# Mutating a minibinder against octanoyltransferase

The target is octanoyltransferase.

Target sequence: MASSGVRSAGKDLMKLKFTDKGIIDYRDCLNEMLSLIKTSPEGHEIWYLEHPSVFTVGISEKEIKEDPNSDPPIYKTDRGGKITYHGIGQIVFYFMLNLKQTPFKPSELTKKILASTSVAIEDLGLKNNISESDPGLYVNGEKLASIGMRIKSNYSYHGLSLNHDVNLKEFNSINPCGLDVKACNLSKYIDIEQSRLVSVLKETYQNMLKNK

Starting binder sequence: HEEEVIEEVLRKLAEVLKRMEEHGGEGAEKKAIEIYQAYHKKYKEADPELMKKIKKIFVATYRLIRFLLKLQ

Predicted structure:
């Protein structure tokens, strides 16, 4: 199903585009997101992608400093929160939403994304829970998905990362939540192709934005 | 036609691995990703099934690059 849900402006109040960014450098991707929202798009654009191995530190991180020459590199970024990990096998969805056109308040955005994702994973057969103290999806006390957002000029950006089949040793090397909480992979519990998982999540987020 | 593209991808990624052996691993990940992105831009919409095969080759090579870098 290639339908993006994007429609002409007339009587259709929602425009939504999904874009496959492939495997893309973190900093290039961030610059592209900022460039997109500067154009003041009429509707929503959601990107799905993977990043090469990288640690990113958000604005709340006080101890771990940027180190572009480390392996993996550590980049400072403009999202809220502290350090996290991205790597191949982690599906990343970035949400460049026009907050004037969402069916929910901007303050509900992270909650809506997590709740929708939680339901989608449960429908695939895996019970999970949402944590308020360290926002994300958890399975048996281990972090399956992480979320971090930012709002600028009526648009959101950044988003959710879900561990399909990542290098957990690399992920866990820096204790990204600031607590001794380990990450897990969806592939431990569900045998699903990445393209099918992406399709499920695209449908999930399209429905989330329709507002029933 | 598909076989020719796959052989080209394999050749370019094998060159990255050969350079690692001869000159060390600096820039290997970046070069592999640049190769991947060139094919992604060309084939993601034109031939999605071919792009799936290219991605599998890239991911296997990338994981090998990461493993080899950790041995240095």
């Amino acid at each position: 199903m290639a339908s993006s849900g994007v429609r002409s402006a007339g009587k259709d109040l929602m425009k939504l585009k999904f874009t496959d960014k492939g495997i893309i450098d973190y900093r290039d991707c961030l610059n592209e997101m900022l460039s997109l929202i500067k154009t003041s798009p009429e509707g929503h654009e959601i990107w799905y992608l993977e990043h090469p191995s990288v640690f990113t530190v958000g604005i709340s991180e006080k101890e771990i400093k940027e180190d572009p020459n480390s392996d993996p590199p550590i980049y400072k970024t403009d999202r809220g929160g502290k350090i996290t990990y991205h790597g191949i096998g982690q599906i990343v969805f970035y949400f460049m939403l026009n907050l004037k056109q969402t069916p929910f308040k901007p303050s509900e955005l992270t909650k809506k994304i997590l709740a929708s994702t939680s339901v989608a994973i449960e429908d695939l057969g895996l019970k999970n829970n949402i944590s308020e103290s360290d926002p994300g999806l958890y399975v048996n006390g281990e972090k399956l998905a992480s979320i971090g957002m930012r709002i600028k000029s009526n648009y959101s950006y950044h988003g959710l990362s879900l561990n399909h089949d990542v290098n957990l040793k690399e992920f866990n090397s820096i204790n990204p939540c600031g607590l001794d909480v380990k990450a897990c992979n969806l592939s431990k519990y569900i045998d699903i192709e990445q393209s099918r998982l992406v399709s499920v999540l695209k449908e999930t987020y399209q429905n989330m934005l329709k507002n029933k | 036609h598909e076989e020719e593209v796959i052989e080209e991808v394999l050749r370019k990624l094998a060159e990255v691995l050969k350079r690692m052996e001869e000159h060390g691993g600096e820039g290997a990940e970046k070069k592999a990703i640049e190769i991947y992105q060139a094919y992604h831009k060309k084939y993601k919409e034109a031939d999605p099934e071919l792009m799936k095969k290219i991605k599998k080759i890239f991911v296997a090579t990338y994981r090998l690059i990461r493993f080899l870098l950790k041995l240095q």

Nothing here is measured in the laboratory: structures and binding effects alike are computed predictions.

## Q37I/V59L

Problem: The starting design is the first reference, meaning the best design so far. How does it respond to Q37I in its helix 2 and V59L in its helix 3?

Solution: The mutant is predicted to bind far worse. Binder Q37 hydrogen-bonds to the backbone of target K21 and I23, which an isoleucine side chain cannot do. L59 only grazes target I88, where valine packs, and binder Y62 loses contact with target P52. Either mutation could be responsible, and neither is kept.

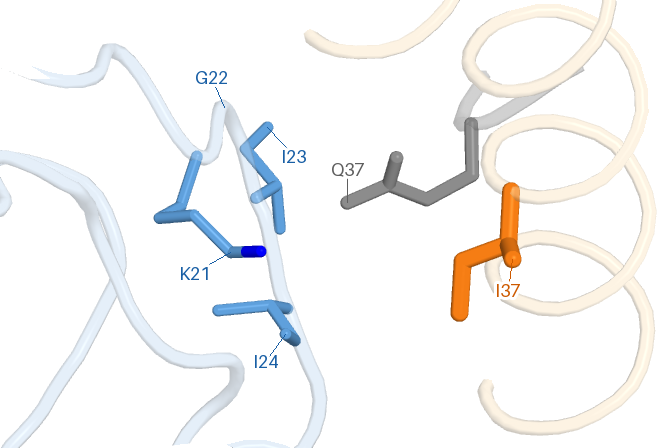
Q37I is shown with the old side chain in gray, the new one in orange, and target K21, G22, I23 and I24 in blue. Here and below, any dashes link polar atoms that lie close in one sampled model; the text goes by what most predictions agree on, which may be fewer bonds.

## Y36R/F58I

Problem: What happens when two aromatic binder residues are replaced, through Y36R in helix 2 and F58I in helix 3?

Solution: Predicted binding is greatly reduced, and the reference stays. In the reference, Y36 lies against target G22 and I23, and F58 also rests on I23. The mutant cannot be placed reliably on the target, so its contacts are unknown. Removing both rings and adding a charge plausibly disrupts the hydrophobic cover over I23.

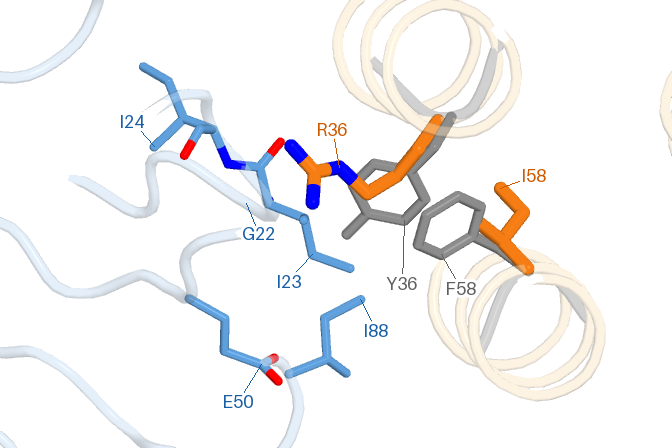
Y36R/F58I is overlaid on the earlier design's pose, with target G22, I23, I24, E50 and I88.

## G25S

Problem: Does G25S, in a loop of the binder, make a difference?

Solution: The predicted effect is positive, and this mutant becomes the reference. Neither glycine nor serine makes lasting contact with the target, so contacts here do not explain the gain. Serine allows fewer backbone conformations and may steady the loop.

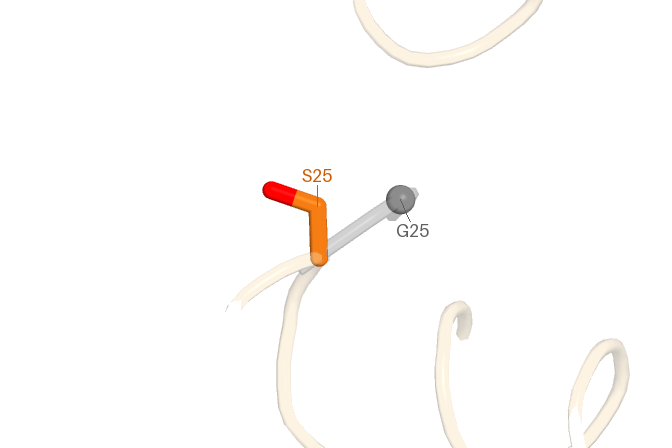
G25S is shown with no target residue near enough to draw.

## H40Y/K70R

Problem: How does the binder fare with H40Y in helix 2 and K70R in helix 3?

Solution: The modelled interface deteriorates sharply, and the pair is dropped. Binder H40 sits against target D20, K21 and G22. Tyrosine retains that packing and adds hydrogen bonds to D20 and the backbone of D20 and G22. Meanwhile, binder K70's salt bridge to target E170 gives way to faint contact with target N167 and E170. The lost bridge or the larger ring may be at fault, but added hydrogen bonds clearly do not guarantee a better prediction.

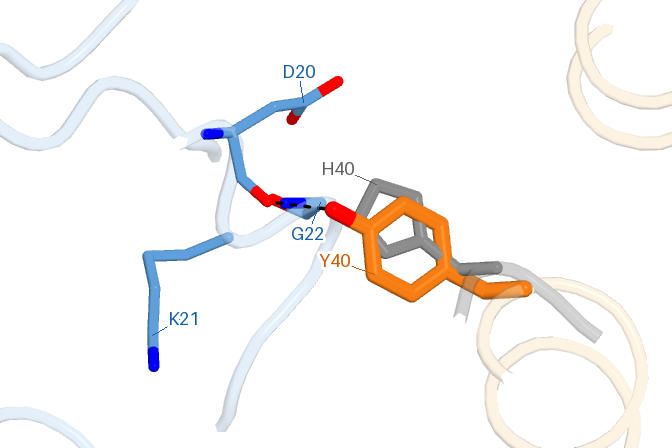
H40Y is shown beside target D20, K21 and G22.

## Y36L

Problem: What follows from Y36L, which trades a ring in binder helix 2 for a smaller, branched side chain?

Solution: This mutant is predicted to bind worse, so Y36 stays. Tyrosine covers target G22 and I23, whereas leucine reaches only I23. Glycine leaves its backbone accessible, and a flat ring probably lies against such a surface better than leucine does.

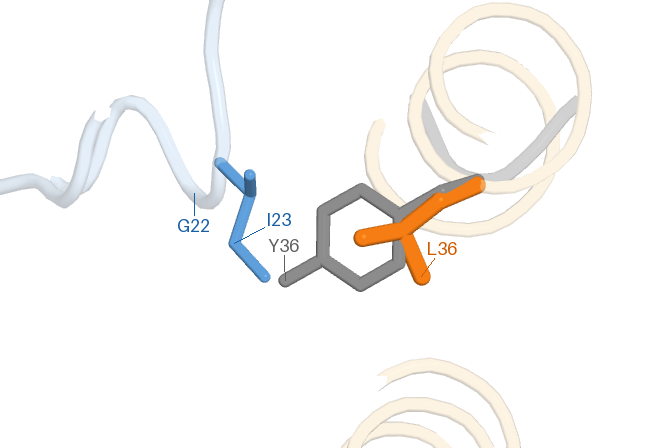
Y36L appears next to target G22 and I23.

## I33M

Problem: I33M puts a longer, more flexible side chain in binder helix 2. What is the effect?

Solution: Predicted binding is essentially unchanged, and the reference keeps I33. Methionine extends the packing from target P52 to I23 and I24, while binder Y36 and R63 gain hydrogen bonds to the backbone of target I23 and D165, respectively. However, binder Q37 loses its bond to target K21, binder H40 leaves target G22, and binder E29 approaches the similarly charged target D71. Gains and losses appear to cancel.

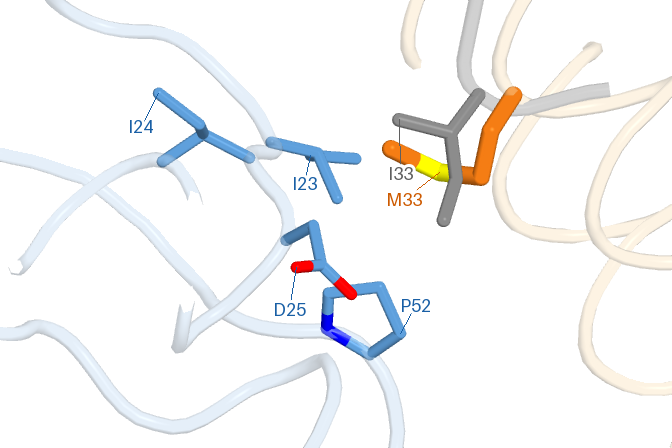
I33M is shown among target I23, I24, D25 and P52.

## L69K

Problem: What does L69K do by adding a positive charge near the end of binder helix 3?

Solution: The modelled interface improves, and L69K joins G25S in the reference. Leucine only brushes target D71, but lysine packs against it and forms a salt bridge. A positive partner likely suits this acidic loop residue, enough to outweigh any repulsion from binder E29, which now lies near it too.

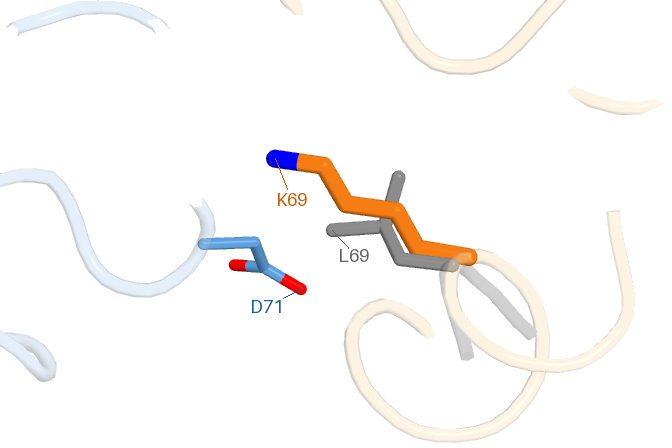
L69K is shown with target D71.

## Y36W

Problem: How does the binder respond when Y36W enlarges the ring in helix 2?

Solution: The predicted effect is negative, and the mutation is discarded. Tryptophan covers target G22 and I23 as tyrosine does, but binder H40 loses its packing against target D20 and K21 and its hydrogen bond to the D20 backbone. The bulkier ring seems to disturb this neighbour one turn along the helix. A new bond from binder R63 to the backbone of target D165 apparently fails to compensate.

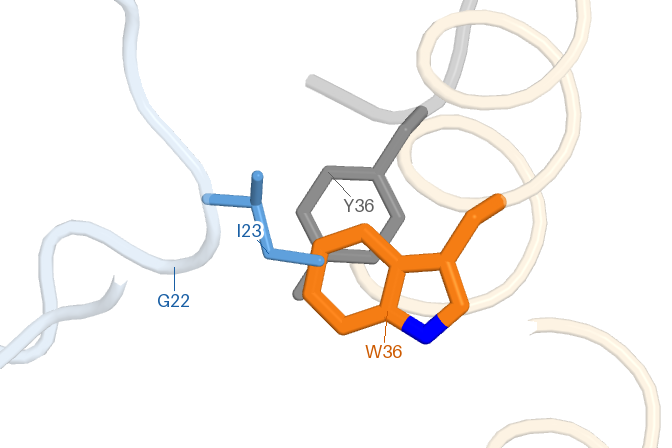
Y36W is drawn alongside target G22 and I23.

## Y36F/K44V

Problem: Y36F removes a hydroxyl from binder helix 2, and K44V removes a charge from the following loop. What is their joint effect?

Solution: The mutant is predicted to bind better, and both mutations enter the reference. F36 preserves the packing against target G22 and I23. Binder K44 hydrogen-bonds to the backbone of target D20, whereas V44 packs against that residue. A compact valine may cost less to hold in place than a flexible lysine, though this pair alone cannot assign the credit.

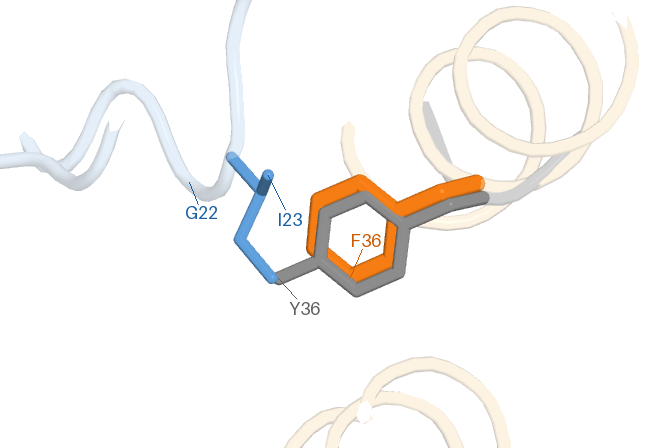
Y36F is shown against target G22 and I23.

## K31R/F36Y

Problem: What happens if F36Y restores the hydroxyl while K31R swaps one basic residue for another, both in binder helix 2?

Solution: The predicted effect is about neutral, so the reference stands. Neither lysine nor arginine at binder position 31 engages the target consistently, and either ring at position 36 covers target G22 and I23. The similar contacts fit the similar outcome.

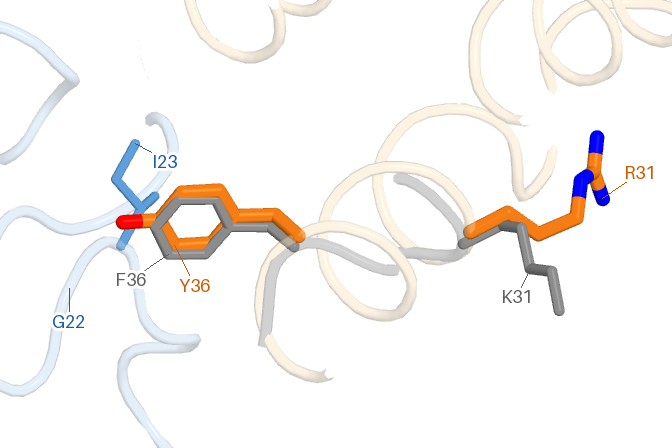
K31R/F36Y is shown with target G22 and I23.

## F36Y

Problem: What does the binder mutation F36Y do on its own?

Solution: Predicted binding stays about the same, and F36 is retained. Both rings lie against target G22 and I23, so the hydroxyl seems dispensable. Because this mutant undoes Y36F while keeping V44, it points to K44V as the likely source of that pair's gain.

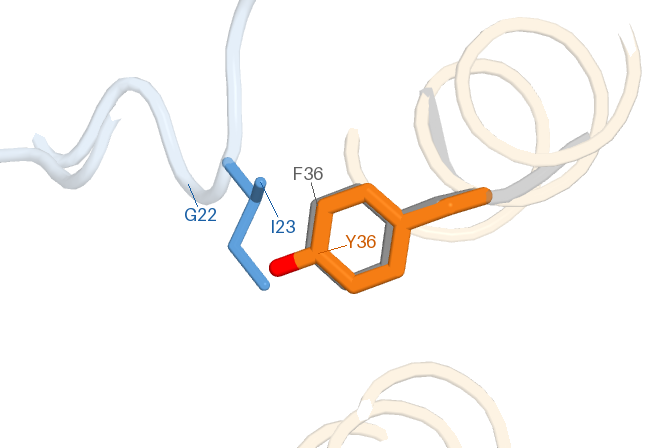
F36Y appears beside target G22 and I23.

## Y62V

Problem: Y62V replaces a ring in binder helix 3 with a short, branched side chain. How does the design fare?

Solution: It is predicted to bind much worse, and Y62 stays. Tyrosine packs against target P52 and I88 and hydrogen-bonds to the backbone of target S53. Valine keeps none of this, presumably for want of reach and a hydroxyl.

Elsewhere, binder R66 loses its salt bridge to target E170, and binder K69 stops packing against target D71. New contacts, including salt bridges from binder K30 and K52 to target D28 and E193 respectively, suggest a binder that shifts once its anchor is gone.

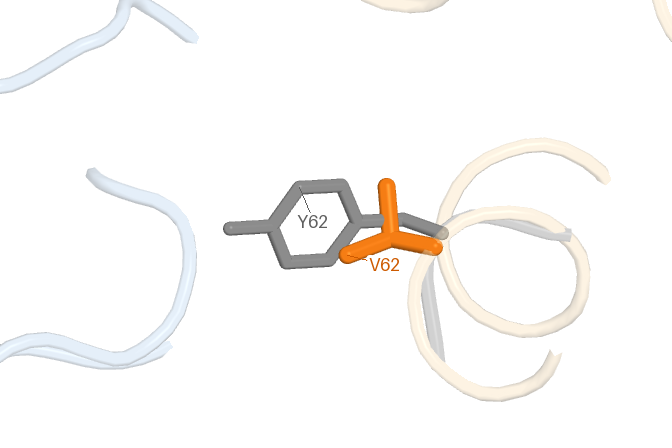
Y62V is shown with the old binder overlaid on the new pose and no target residue near enough to draw.

## H40N/K69V

Problem: What comes of shortening two binder side chains, with H40N in helix 2 and K69V in helix 3?

Solution: Predicted binding is reduced, and neither mutation is adopted. H40 packs along target D20, K21 and G22 and hydrogen-bonds to the backbone of D20 and G22, while asparagine merely skims them. V69 gives up the packing and salt bridge with target D71. Both losses probably matter, even though binder E29 no longer sits close to that negative charge.

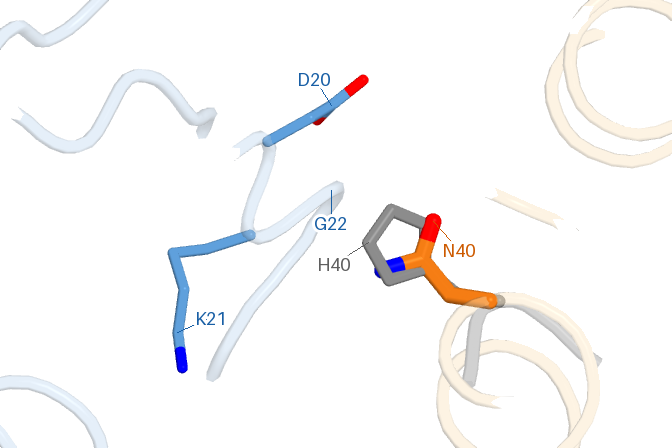
H40N is drawn with target D20, K21 and G22.

## K52A

Problem: Does it matter when K52A trims a lysine in binder helix 3?

Solution: The modelled interface is neither clearly better nor worse, and the reference keeps K52. Lysine makes only glancing contact with target S195, and alanine has no persistent partner. This lysine appears to contribute little.

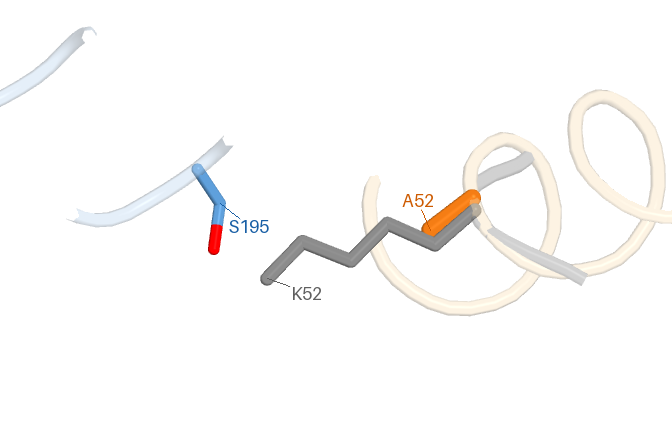
K52A is shown near target S195.

## K52N/V59F

Problem: How does the binder respond to K52N and V59F together in helix 3?

Solution: The modelled interface deteriorates, so the reference is retained. N52 loses the slight contact with target S195. F59 reaches target I23 and E50 as well as I88, valine's partner. Binder K56 gains a salt bridge to target E193 and binder R63 bonds to the backbone of target D165, but binder Q37 loses its bond to the backbone of target K21. Since position 52 tolerates alanine, crowding by F59 is the likelier cause, although it is not tested alone.

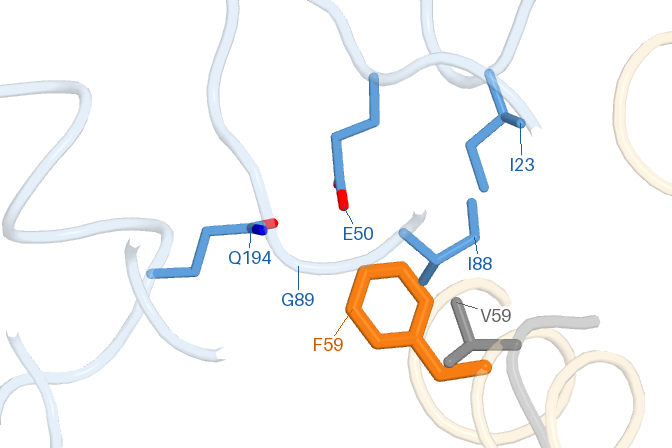
V59F is shown among target I23, E50, I88, G89 and Q194.

## The final design and what the target favors

The best design carries G25S/Y36F/K44V/L69K. It is predicted to bind far better than the starting binder, and its interface is modelled with confidence.

Final binder sequence: HEEEVIEEVLRKLAEVLKRMEEHGSEGAEKKAIEIFQAYHKKYVEADPELMKKIKKIFVATYRLIRFLKKLQ

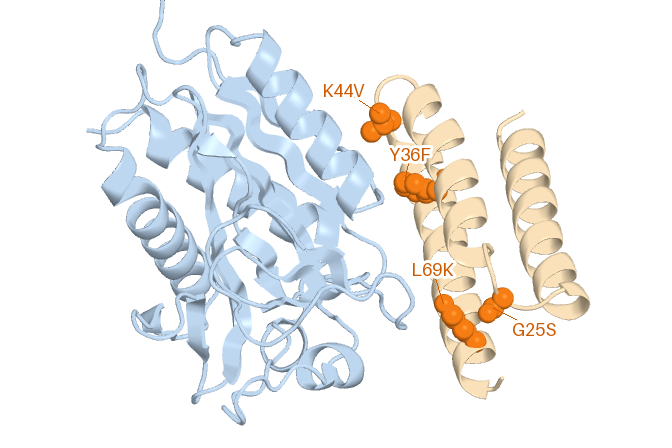
The final complex shows the target in pale blue and the binder in pale orange, with side chains that differ from the start as orange spheres.

Along target D20 to I23, the predictions favor close packing combined with hydrogen bonds to the backbone. On the binder, this means phenylalanine or tyrosine at 36, polar Q37 and H40, and a compact valine at 44. Hydrophobic I33, F58 and V59 cover target P52, I23 and I88, respectively, while binder Y62, with its ring and hydroxyl, is the clearest anchor.

Near the target's acidic residues, the predictions favor positive charge, most directly binder K69 facing target D71. Binder K55 pairs with target E50, and binder R66 with target D71 and E170, though neither is tested by mutation. Away from the interface, serine is preferred to glycine at binder position 25.

The predictions argue against leucine or tryptophan at binder position 36 and valine at 62. Less certainly, because the mutations come in pairs, they discourage replacing Q37, H40 or F58, or enlarging V59. Extra contacts bring no predicted benefit in these mutants when established ones are lost in exchange.